# Editing a minibinder against glycine cleavage system H protein

The target is the glycine cleavage system H protein from Bacillaceae.

Target sequence: MTNQNFRFTKKHEWVLPLNENRARIGITDHAQQELGDIVFFENGEIGDQLAAEDSIGVIESVKAASEVYSPLTGKIVKVNENLEDEPELINNDPLESGWLLEIEYSHPEELENLLSEADYQSFINEGEE

Starting binder: PPPFYEEISDEYVDFLLRILVILKEQGPESPYLYEFLKRYASNLMKARNRYRRRLRRRLRAAGGGEDGRRFRRRARRRRRRRQ

Modelled complex:
Amino acid sequence: MTNQNFRFTKKHEWVLPLNENRARIGITDHAQQELGDIVFFENGEIGDQLAAEDSIGVIESVKAASEVYSPLTGKIVKVNENLEDEPELINNDPLESGWLLEIEYSHPEELENLLSEADYQSFINEGEE
Amino acid sequence: PPPFYEEISDEYVDFLLRILVILKEQGPESPYLYEFLKRYASNLMKARNRYRRRLRRRLRAAGGGEDGRRFRRRARRRRRRRQ
Repeated sequence: MTNQNFRFTKKHEWVLPLNENRARIGITDHAQQELGDIVFFENGEIGDQLAAEDSIGVIESVKAASEVYSPLTGKIVKVNENLEDEPELINNDPLESGWLLEIEYSHPEELENLLSEADYQSFINEGEE
Repeated sequence: PPPFYEEISDEYVDFLLRILVILKEQGPESPYLYEFLKRYASNLMKARNRYRRRLRRRLRAAGGGEDGRRFRRRARRRRRRRQ
């Protein structure tokens, strides 16, 4: 059995539930490929309260900048401190060491609205960006 | 305004990023230069962000007039750029 229960947004964020009220958030491999070499990520701060679709921060690459939006309503409880000195972790390992933050979510039903991996793969294969 | 050396302009950062695009497109002719400038740009953006966060905190503490509005709305004006 795989231990990967990733959910996805159409804005290329992934969500990995860690327990009943905690989830890790990052950007997909598709997203980091489109952005190119990432040089900086303006993360949120621990304690920030977000509604679903609120901006968390901005990823800056050599050729583009992109907003990162929260997939879930909740509070930021952890940020990836390694990204300050090693933003390229997002390029090199987007699903694991390139994670962005952890959210303590308050609306678990919002997970039901996110795309499965299969639906996300279909979405990006149809040319959505 | 703050002294010149304490403020890193968006235009200067954008200029460096354009040089990086050119270097990347030329291939591996100068891989050490590309990596050096990429690190330099990254460090400038870190410094700029630290300065801007300190300034926001100072203004919030001094002004106190902005009720509950967070100063994160400027980040929403970003759009993808293609080079």

Every structure and outcome here is a computed prediction, untested by experiment.

## Ser42Thr/Ala75Leu

If I introduce Ser42Thr/Ala75Leu, does predicted binding go down?

Result: No, it holds steady, and the starting binder remains the working design. Threonine, which also carries a hydroxyl, preserves serine's hydrogen bond from helix 2 to the backbone of target Val39, while its packing moves to target Pro87. The binder's Leu75 finds no lasting partner.

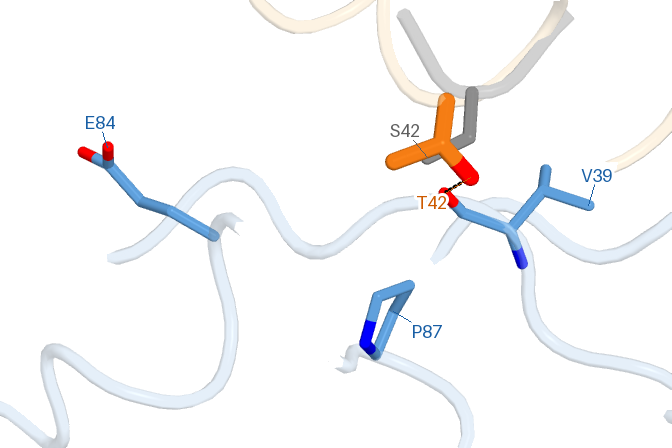
Ser42Thr, with the old side chain gray, the new one orange, and target Val39, Glu84 and Pro87 blue. In every panel, a dashed line is a polar contact in that particular model; the description keeps to bonds found in a majority of the models.

## Arg72Lys/Gln83Met

How does Arg72Lys/Gln83Met change predicted affinity?

Result: It probably leaves it unchanged. Despite keeping the charge, Lys72 in binder helix 3 loses the salt bridge to target Asp48. The pose shifts, and the terminal methionine settles against target His12.

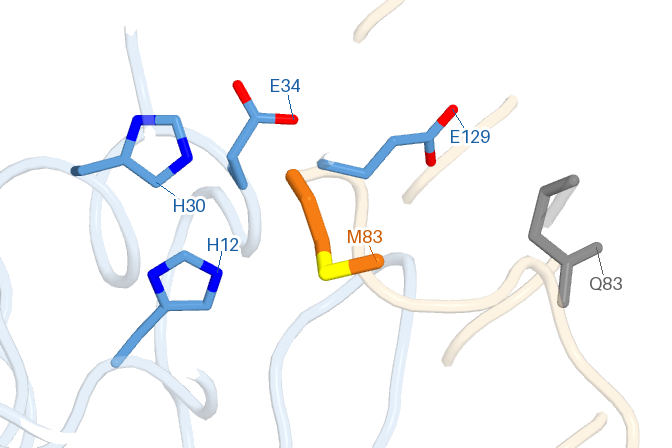
Gln83Met near target His12, His30, Glu34 and Glu129, with the old binder overlaid on the new pose.

## Arg53Glu/Arg56Glu

Is Arg53Glu/Arg56Glu bad news for predicted binding?

Result: Yes, very bad news. In binder helix 2, Arg53 had a salt bridge to target Glu45 and a hydrogen bond to the target's Asn43 backbone, while Arg56 grazed target Glu42. The mutant cannot be placed reliably, plausibly because this acidic patch repels the new glutamates.

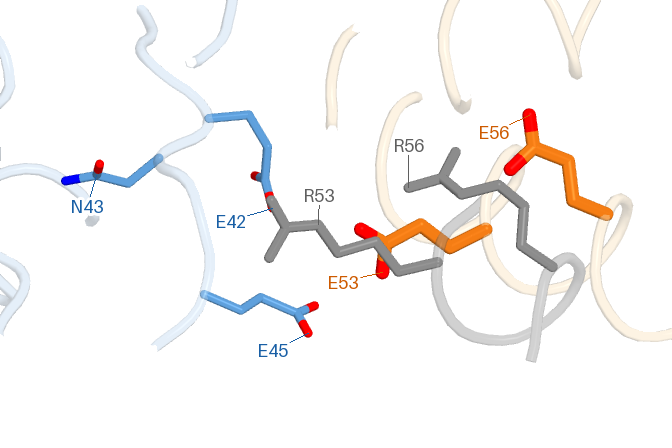
Arg53Glu/Arg56Glu with target Glu42, Asn43 and Glu45.

## Leu20Val/Arg70Glu

Does predicted binding fall with Leu20Val/Arg70Glu?

Result: Yes, it drops. Valine in helix 1 still rests on target Val62, as leucine did, but reversing the charge at binder position 70 removes a salt bridge to target Asp48. That loss seems the likelier cause, though neither edit is tested alone.

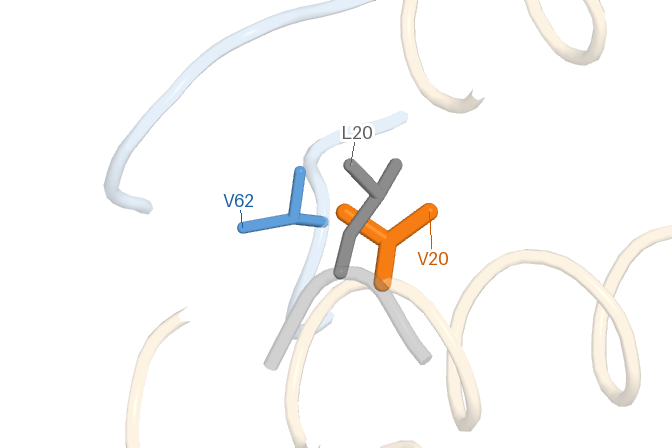
Leu20Val beside target Val62.

## Lys24Tyr/Arg72His

What does Lys24Tyr/Arg72His do to modelled affinity?

Result: It probably lowers it. Binder position 24 trades a salt bridge to target Asp37 for packing against target Val62 and Lys63, and binder Val21 leaves Val62 as the pose moves. The bridge from position 72 to target Asp48 also goes, but that loss was tolerated with lysine, so suspicion falls on the tyrosine.

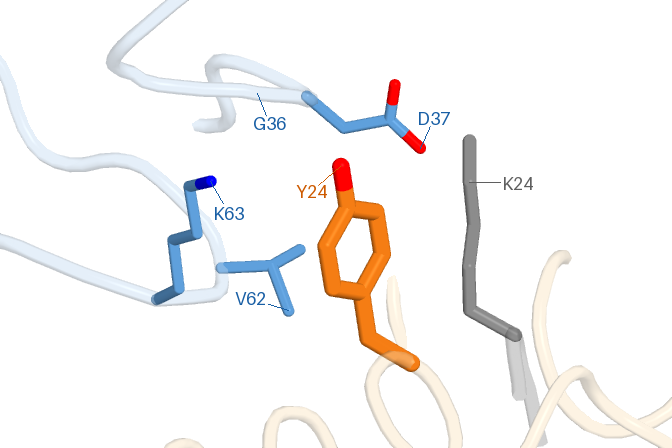
Lys24Tyr with target Gly36, Asp37, Val62 and Lys63.

## Leu20Ala/Arg78Tyr

Does Leu20Ala/Arg78Tyr spell trouble for predicted binding?

Result: No, it is neither good nor bad. Alanine at binder position 20 no longer reaches target Val62, while Tyr78 in the binder's tail lies against target Ala64 and Ala65. The pose adjusts, bringing binder Leu17 onto target Val39 and binder Tyr34 onto target Val62, which may compensate.

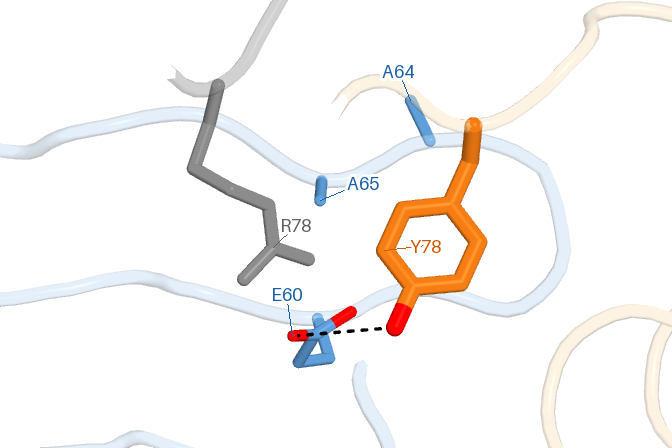
Arg78Tyr near target Glu60, Ala64 and Ala65, with the old binder overlaid on the new pose.

## Arg72Leu/Ala75His

If I make Arg72Leu/Ala75His, does computed binding weaken?

Result: No, it holds. Neither new side chain keeps a contact with the target. The salt bridge from binder Arg72 to target Asp48 again looks dispensable.

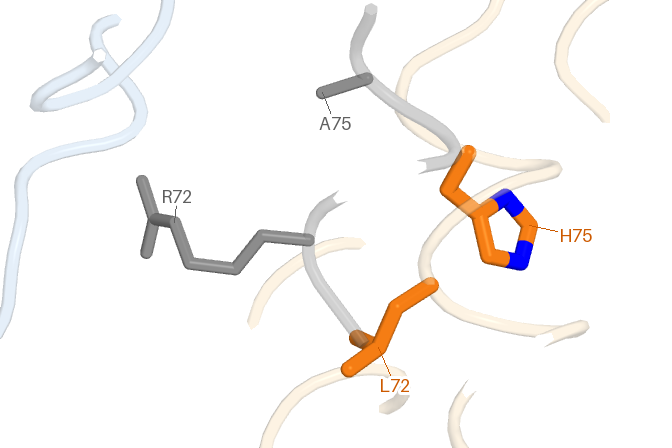
Arg72Leu/Ala75His, with the old binder overlaid on the new pose and no target residue nearby.

## Pro31Gln/Asn49His

How does Pro31Gln/Asn49His affect predicted affinity?

Result: It probably raises it, and this mutant becomes the working design. Binder Asn49 touched target Phe40; the larger histidine ring covers both Phe40 and target Glu42. The pose shifts, and binder Arg53 gives up its bonds to target Asn43 and Glu45. Binder Gln31 has no stable contact, but replacing proline could steady helix 2, so either edit may be responsible.

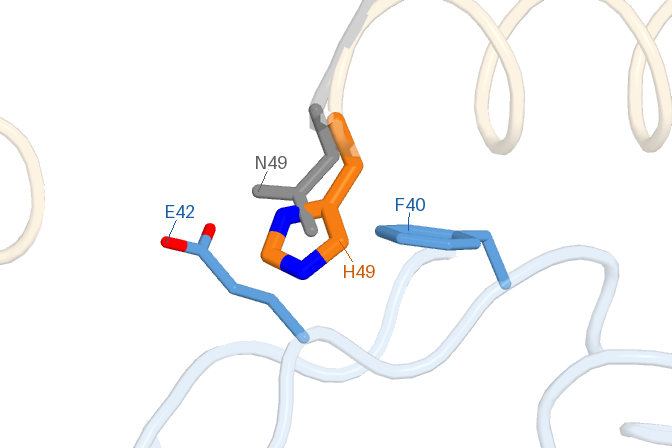
Asn49His with target Phe40 and Glu42.

## Arg72Glu/Arg78Tyr

Is Arg72Glu/Arg78Tyr bad for modelled binding?

Result: No, it makes little difference. Binder Arg72 is already disengaged in the new working design, so reversing its charge breaks no contact. Position 78 loses only a glancing touch on target Ala65.

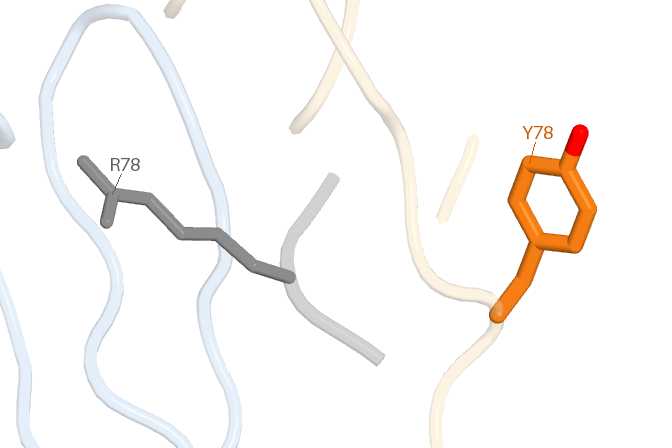
Arg78Tyr, with the old binder overlaid on the new pose and no target residue in range.

## Arg53Ala/Arg78Tyr

Does predicted binding go down with Arg53Ala/Arg78Tyr?

Result: No, it stays level. Binder Arg53 now only brushes target Glu45 and Glu84, so alanine has little to lose, and Tyr78 sits free. Binder Arg56 also loses its bridge to Glu45 without evident cost. Removing one charge here seems gentler than the earlier double reversal, although the working design differs.

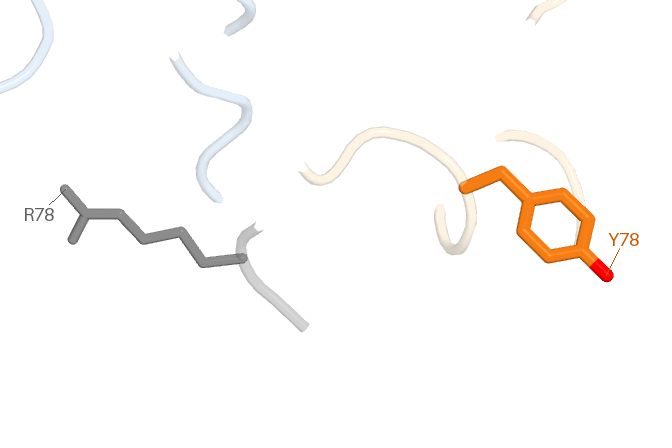
Arg78Tyr in an overlay of the old binder on the new pose, with no target residue nearby.

## Arg50His/Arg72Phe

How does Arg50His/Arg72Phe change computed affinity?

Result: It probably leaves it where it was. Binder position 50 exchanges a salt bridge with target Glu84 for a hydrogen bond, which may be an adequate substitute. Phe72, like the arginine it replaces, stays off the target.

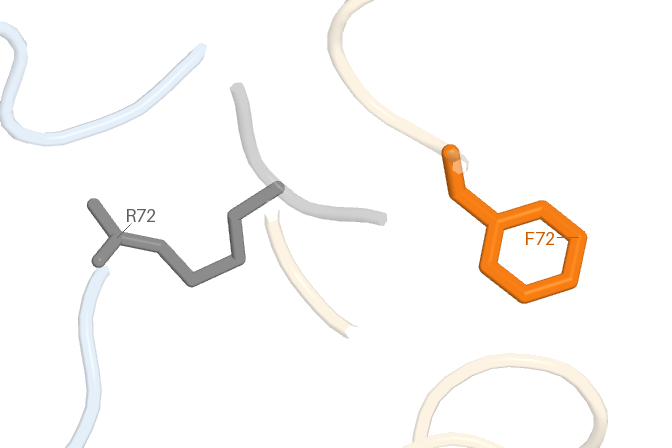
Arg72Phe, with the old binder overlaid on the new pose and no target residue close by.

## Arg78Tyr/Arg81Glu

Is Arg78Tyr/Arg81Glu bad news for expected binding?

Result: No, neither good nor bad. Binder Arg81 had a salt bridge to target Glu60, a hydrogen bond to the target's Ser61 backbone, and packing against its Lys63 and Ala64. Glutamate merely skims the last two, and binder Tyr78 holds nothing. In the shifted pose, a new bridge from binder Arg73 to target Asp48 may offset the losses.

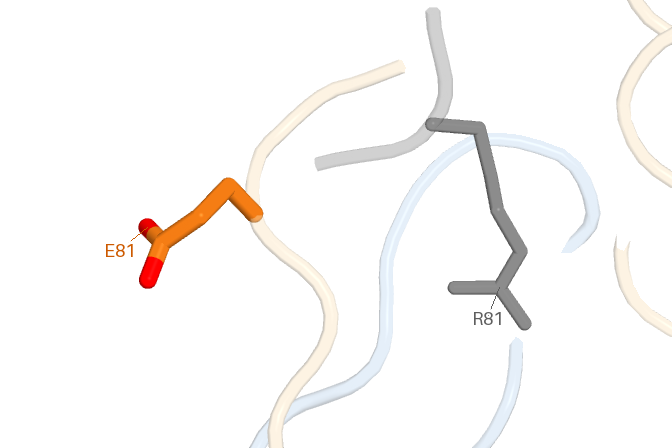
Arg81Glu, with the old binder overlaid on the new pose and no target residue in range.

## Leu17Gln/Arg57Tyr

If I introduce Leu17Gln/Arg57Tyr, does predicted binding drop?

Result: Yes, sharply. Leu17 in binder helix 1 lightly touched target Val39, Ser61 and Val62. Glutamine hydrogen-bonds to the Ser61 backbone and leans on Val62, but the pose moves and binder Val21 loses that valine. Position 57 has no steady contact before or after, so a polar group among nonpolar neighbors is the more plausible problem.

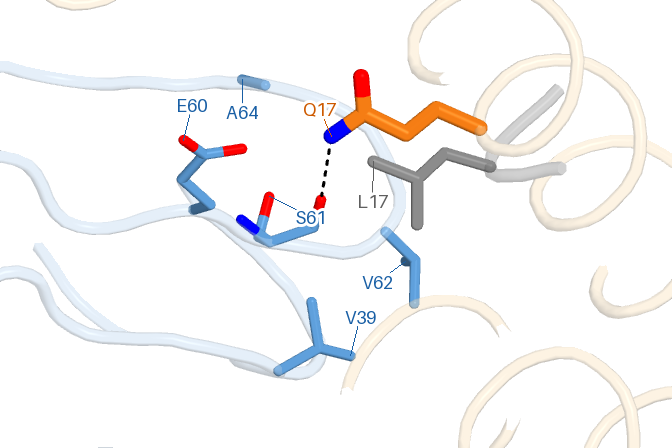
Leu17Gln with target Val39, Glu60, Ser61, Val62 and Ala64.

## Met45Arg/Arg79Leu

What does Met45Arg/Arg79Leu do to predicted affinity?

Result: It probably lowers it a great deal. Arginine keeps methionine's packing against target Phe40 and Glu60 and even adds a salt bridge to Glu60, while binder position 79 remains unengaged. However, the pose shifts, binder Asp14 approaches the like-charged Glu60, and binder Val21 leaves target Val62. Fitting a charge into this packed site may cost more than the bridge returns.

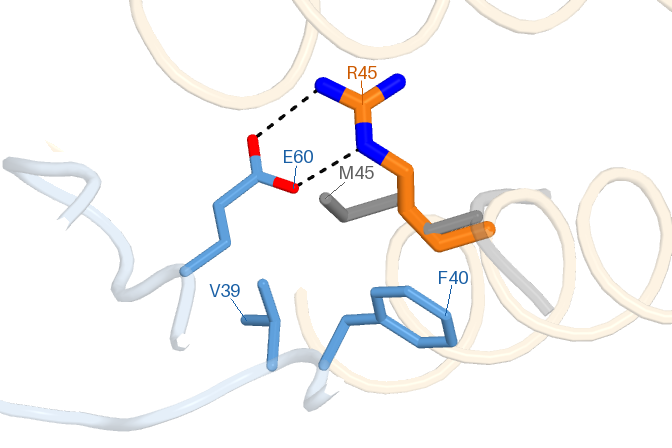
Met45Arg with target Val39, Phe40 and Glu60.

## His49Val/Arg80Glu

Does His49Val/Arg80Glu hurt modelled binding?

Result: No, nor does it help. Valine covers target Phe40 and Glu42 as histidine did, suggesting that a ring is unnecessary, and binder position 80 loses only a faint touch on target Lys63. Elsewhere, binder Arg52 gains a salt bridge to target Glu42 while binder Lys38 loses one to target Asp37.

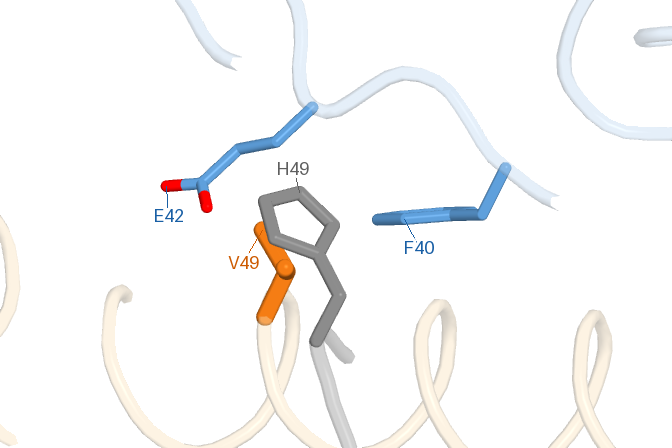
His49Val with target Phe40 and Glu42.

## Arg69Thr/Arg76Tyr

Does computed binding decline with Arg69Thr/Arg76Tyr?

Result: No, it holds steady. Binder position 69 stays out of the interface. The tyrosine rests on target Glu67, which arginine only grazed, but binder Lys38 slips off target Val62.

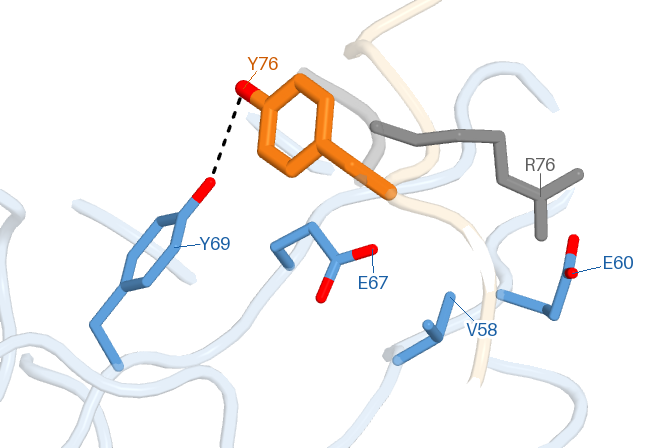
Arg76Tyr with target Val58, Glu60, Glu67 and Tyr69.

## Met45Leu/Arg79Tyr

How does Met45Leu/Arg79Tyr change predicted affinity?

Result: It probably leaves it unchanged, so the working design stays as it is. Leucine, nonpolar like methionine, preserves the packing against target Phe40 and Glu60. The pose shifts and binder Tyr79 meets target Ala65, with no net benefit.

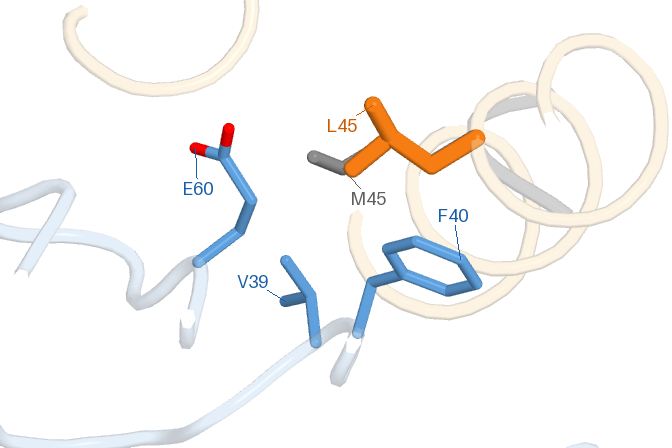
Met45Leu with target Val39, Phe40 and Glu60.

## Ser42Arg/Met45Leu

Is Ser42Arg/Met45Leu bad news for predicted binding?

Result: No, it's good news, and both edits join the working design. Arginine gives up serine's hydrogen bond to target Val39 but still lies against it, and reaches further across the target to pack against Pro87, hydrogen-bond to the Asp85 backbone and form a salt bridge with Glu88. Binder Leu45 keeps methionine's contacts and brought no gain in the previous mutant, so the arginine is the likely source of the improvement.

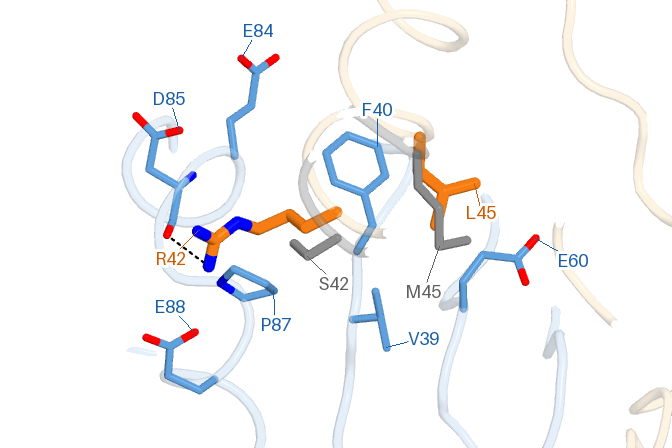
Ser42Arg/Met45Leu with target Val39, Phe40, Glu60, Glu84, Asp85, Pro87 and Glu88.

## Arg57His/Arg78His

If I introduce Arg57His/Arg78His, does predicted binding go down?

Result: No, it stays about the same, and the edits are not kept. Binder Arg57 forms a salt bridge with target Glu45 in this working design; histidine hydrogen-bonds to it instead, while binder Arg53 moves its bridge from target Glu84 to Glu45. Binder position 78 remains in only light contact.

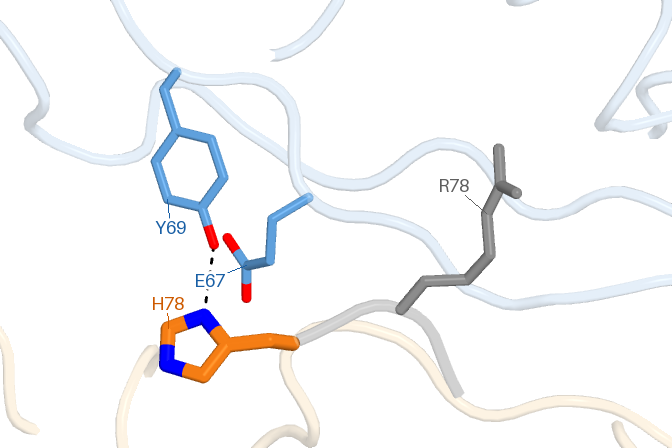
Arg78His near target Glu67 and Tyr69, with the old binder overlaid on the new pose.

## What this target wants from a binder

The best design carries Pro31Gln/Ser42Arg/Met45Leu/Asn49His. It is predicted to bind better than the starting binder, with a confidently modelled interface.

Final sequence: PPPFYEEISDEYVDFLLRILVILKEQGPESQYLYEFLKRYARNLLKARHRYRRRLRRRLRAAGGGEDGRRFRRRARRRRRRRQ

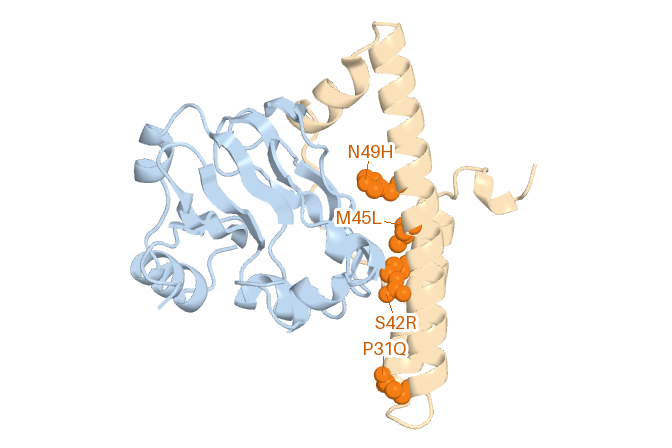
The final complex, with the target pale blue, the binder pale orange, and side chains that differ from the start as orange spheres.

The predictions favor a nonpolar center ringed by positive charge. On binder helix 1, Leu17, Leu20 and Val21 cover target Val39 and Val62. Position 20 can shrink to alanine, but every mutant that separates Val21 from Val62 fares worse. On helix 2, position 45 suits methionine or leucine against target Phe40 and Glu60, and position 49 suits histidine or valine spanning target Phe40 and Glu42.

Around that center, long basic side chains meet the target's acids. Binder Arg42 reaches target Glu88, binder Lys24 and Lys38 pair with target Asp37, and binder Lys46, Arg50 and Arg53 engage target Glu84 and Asp85. Arginines further along helix 2 meet target Glu45. Several of these bridges can be lost individually, and binder position 72 and the tail accept many substitutions without gain.

The changes to avoid, each inferred from paired edits, are glutamine at binder position 17, arginine at 45, tyrosine at 24, and glutamate facing the acidic surface at 53 and 56 or at 70. The predictions favor new polar contacts that leave the central packing in place.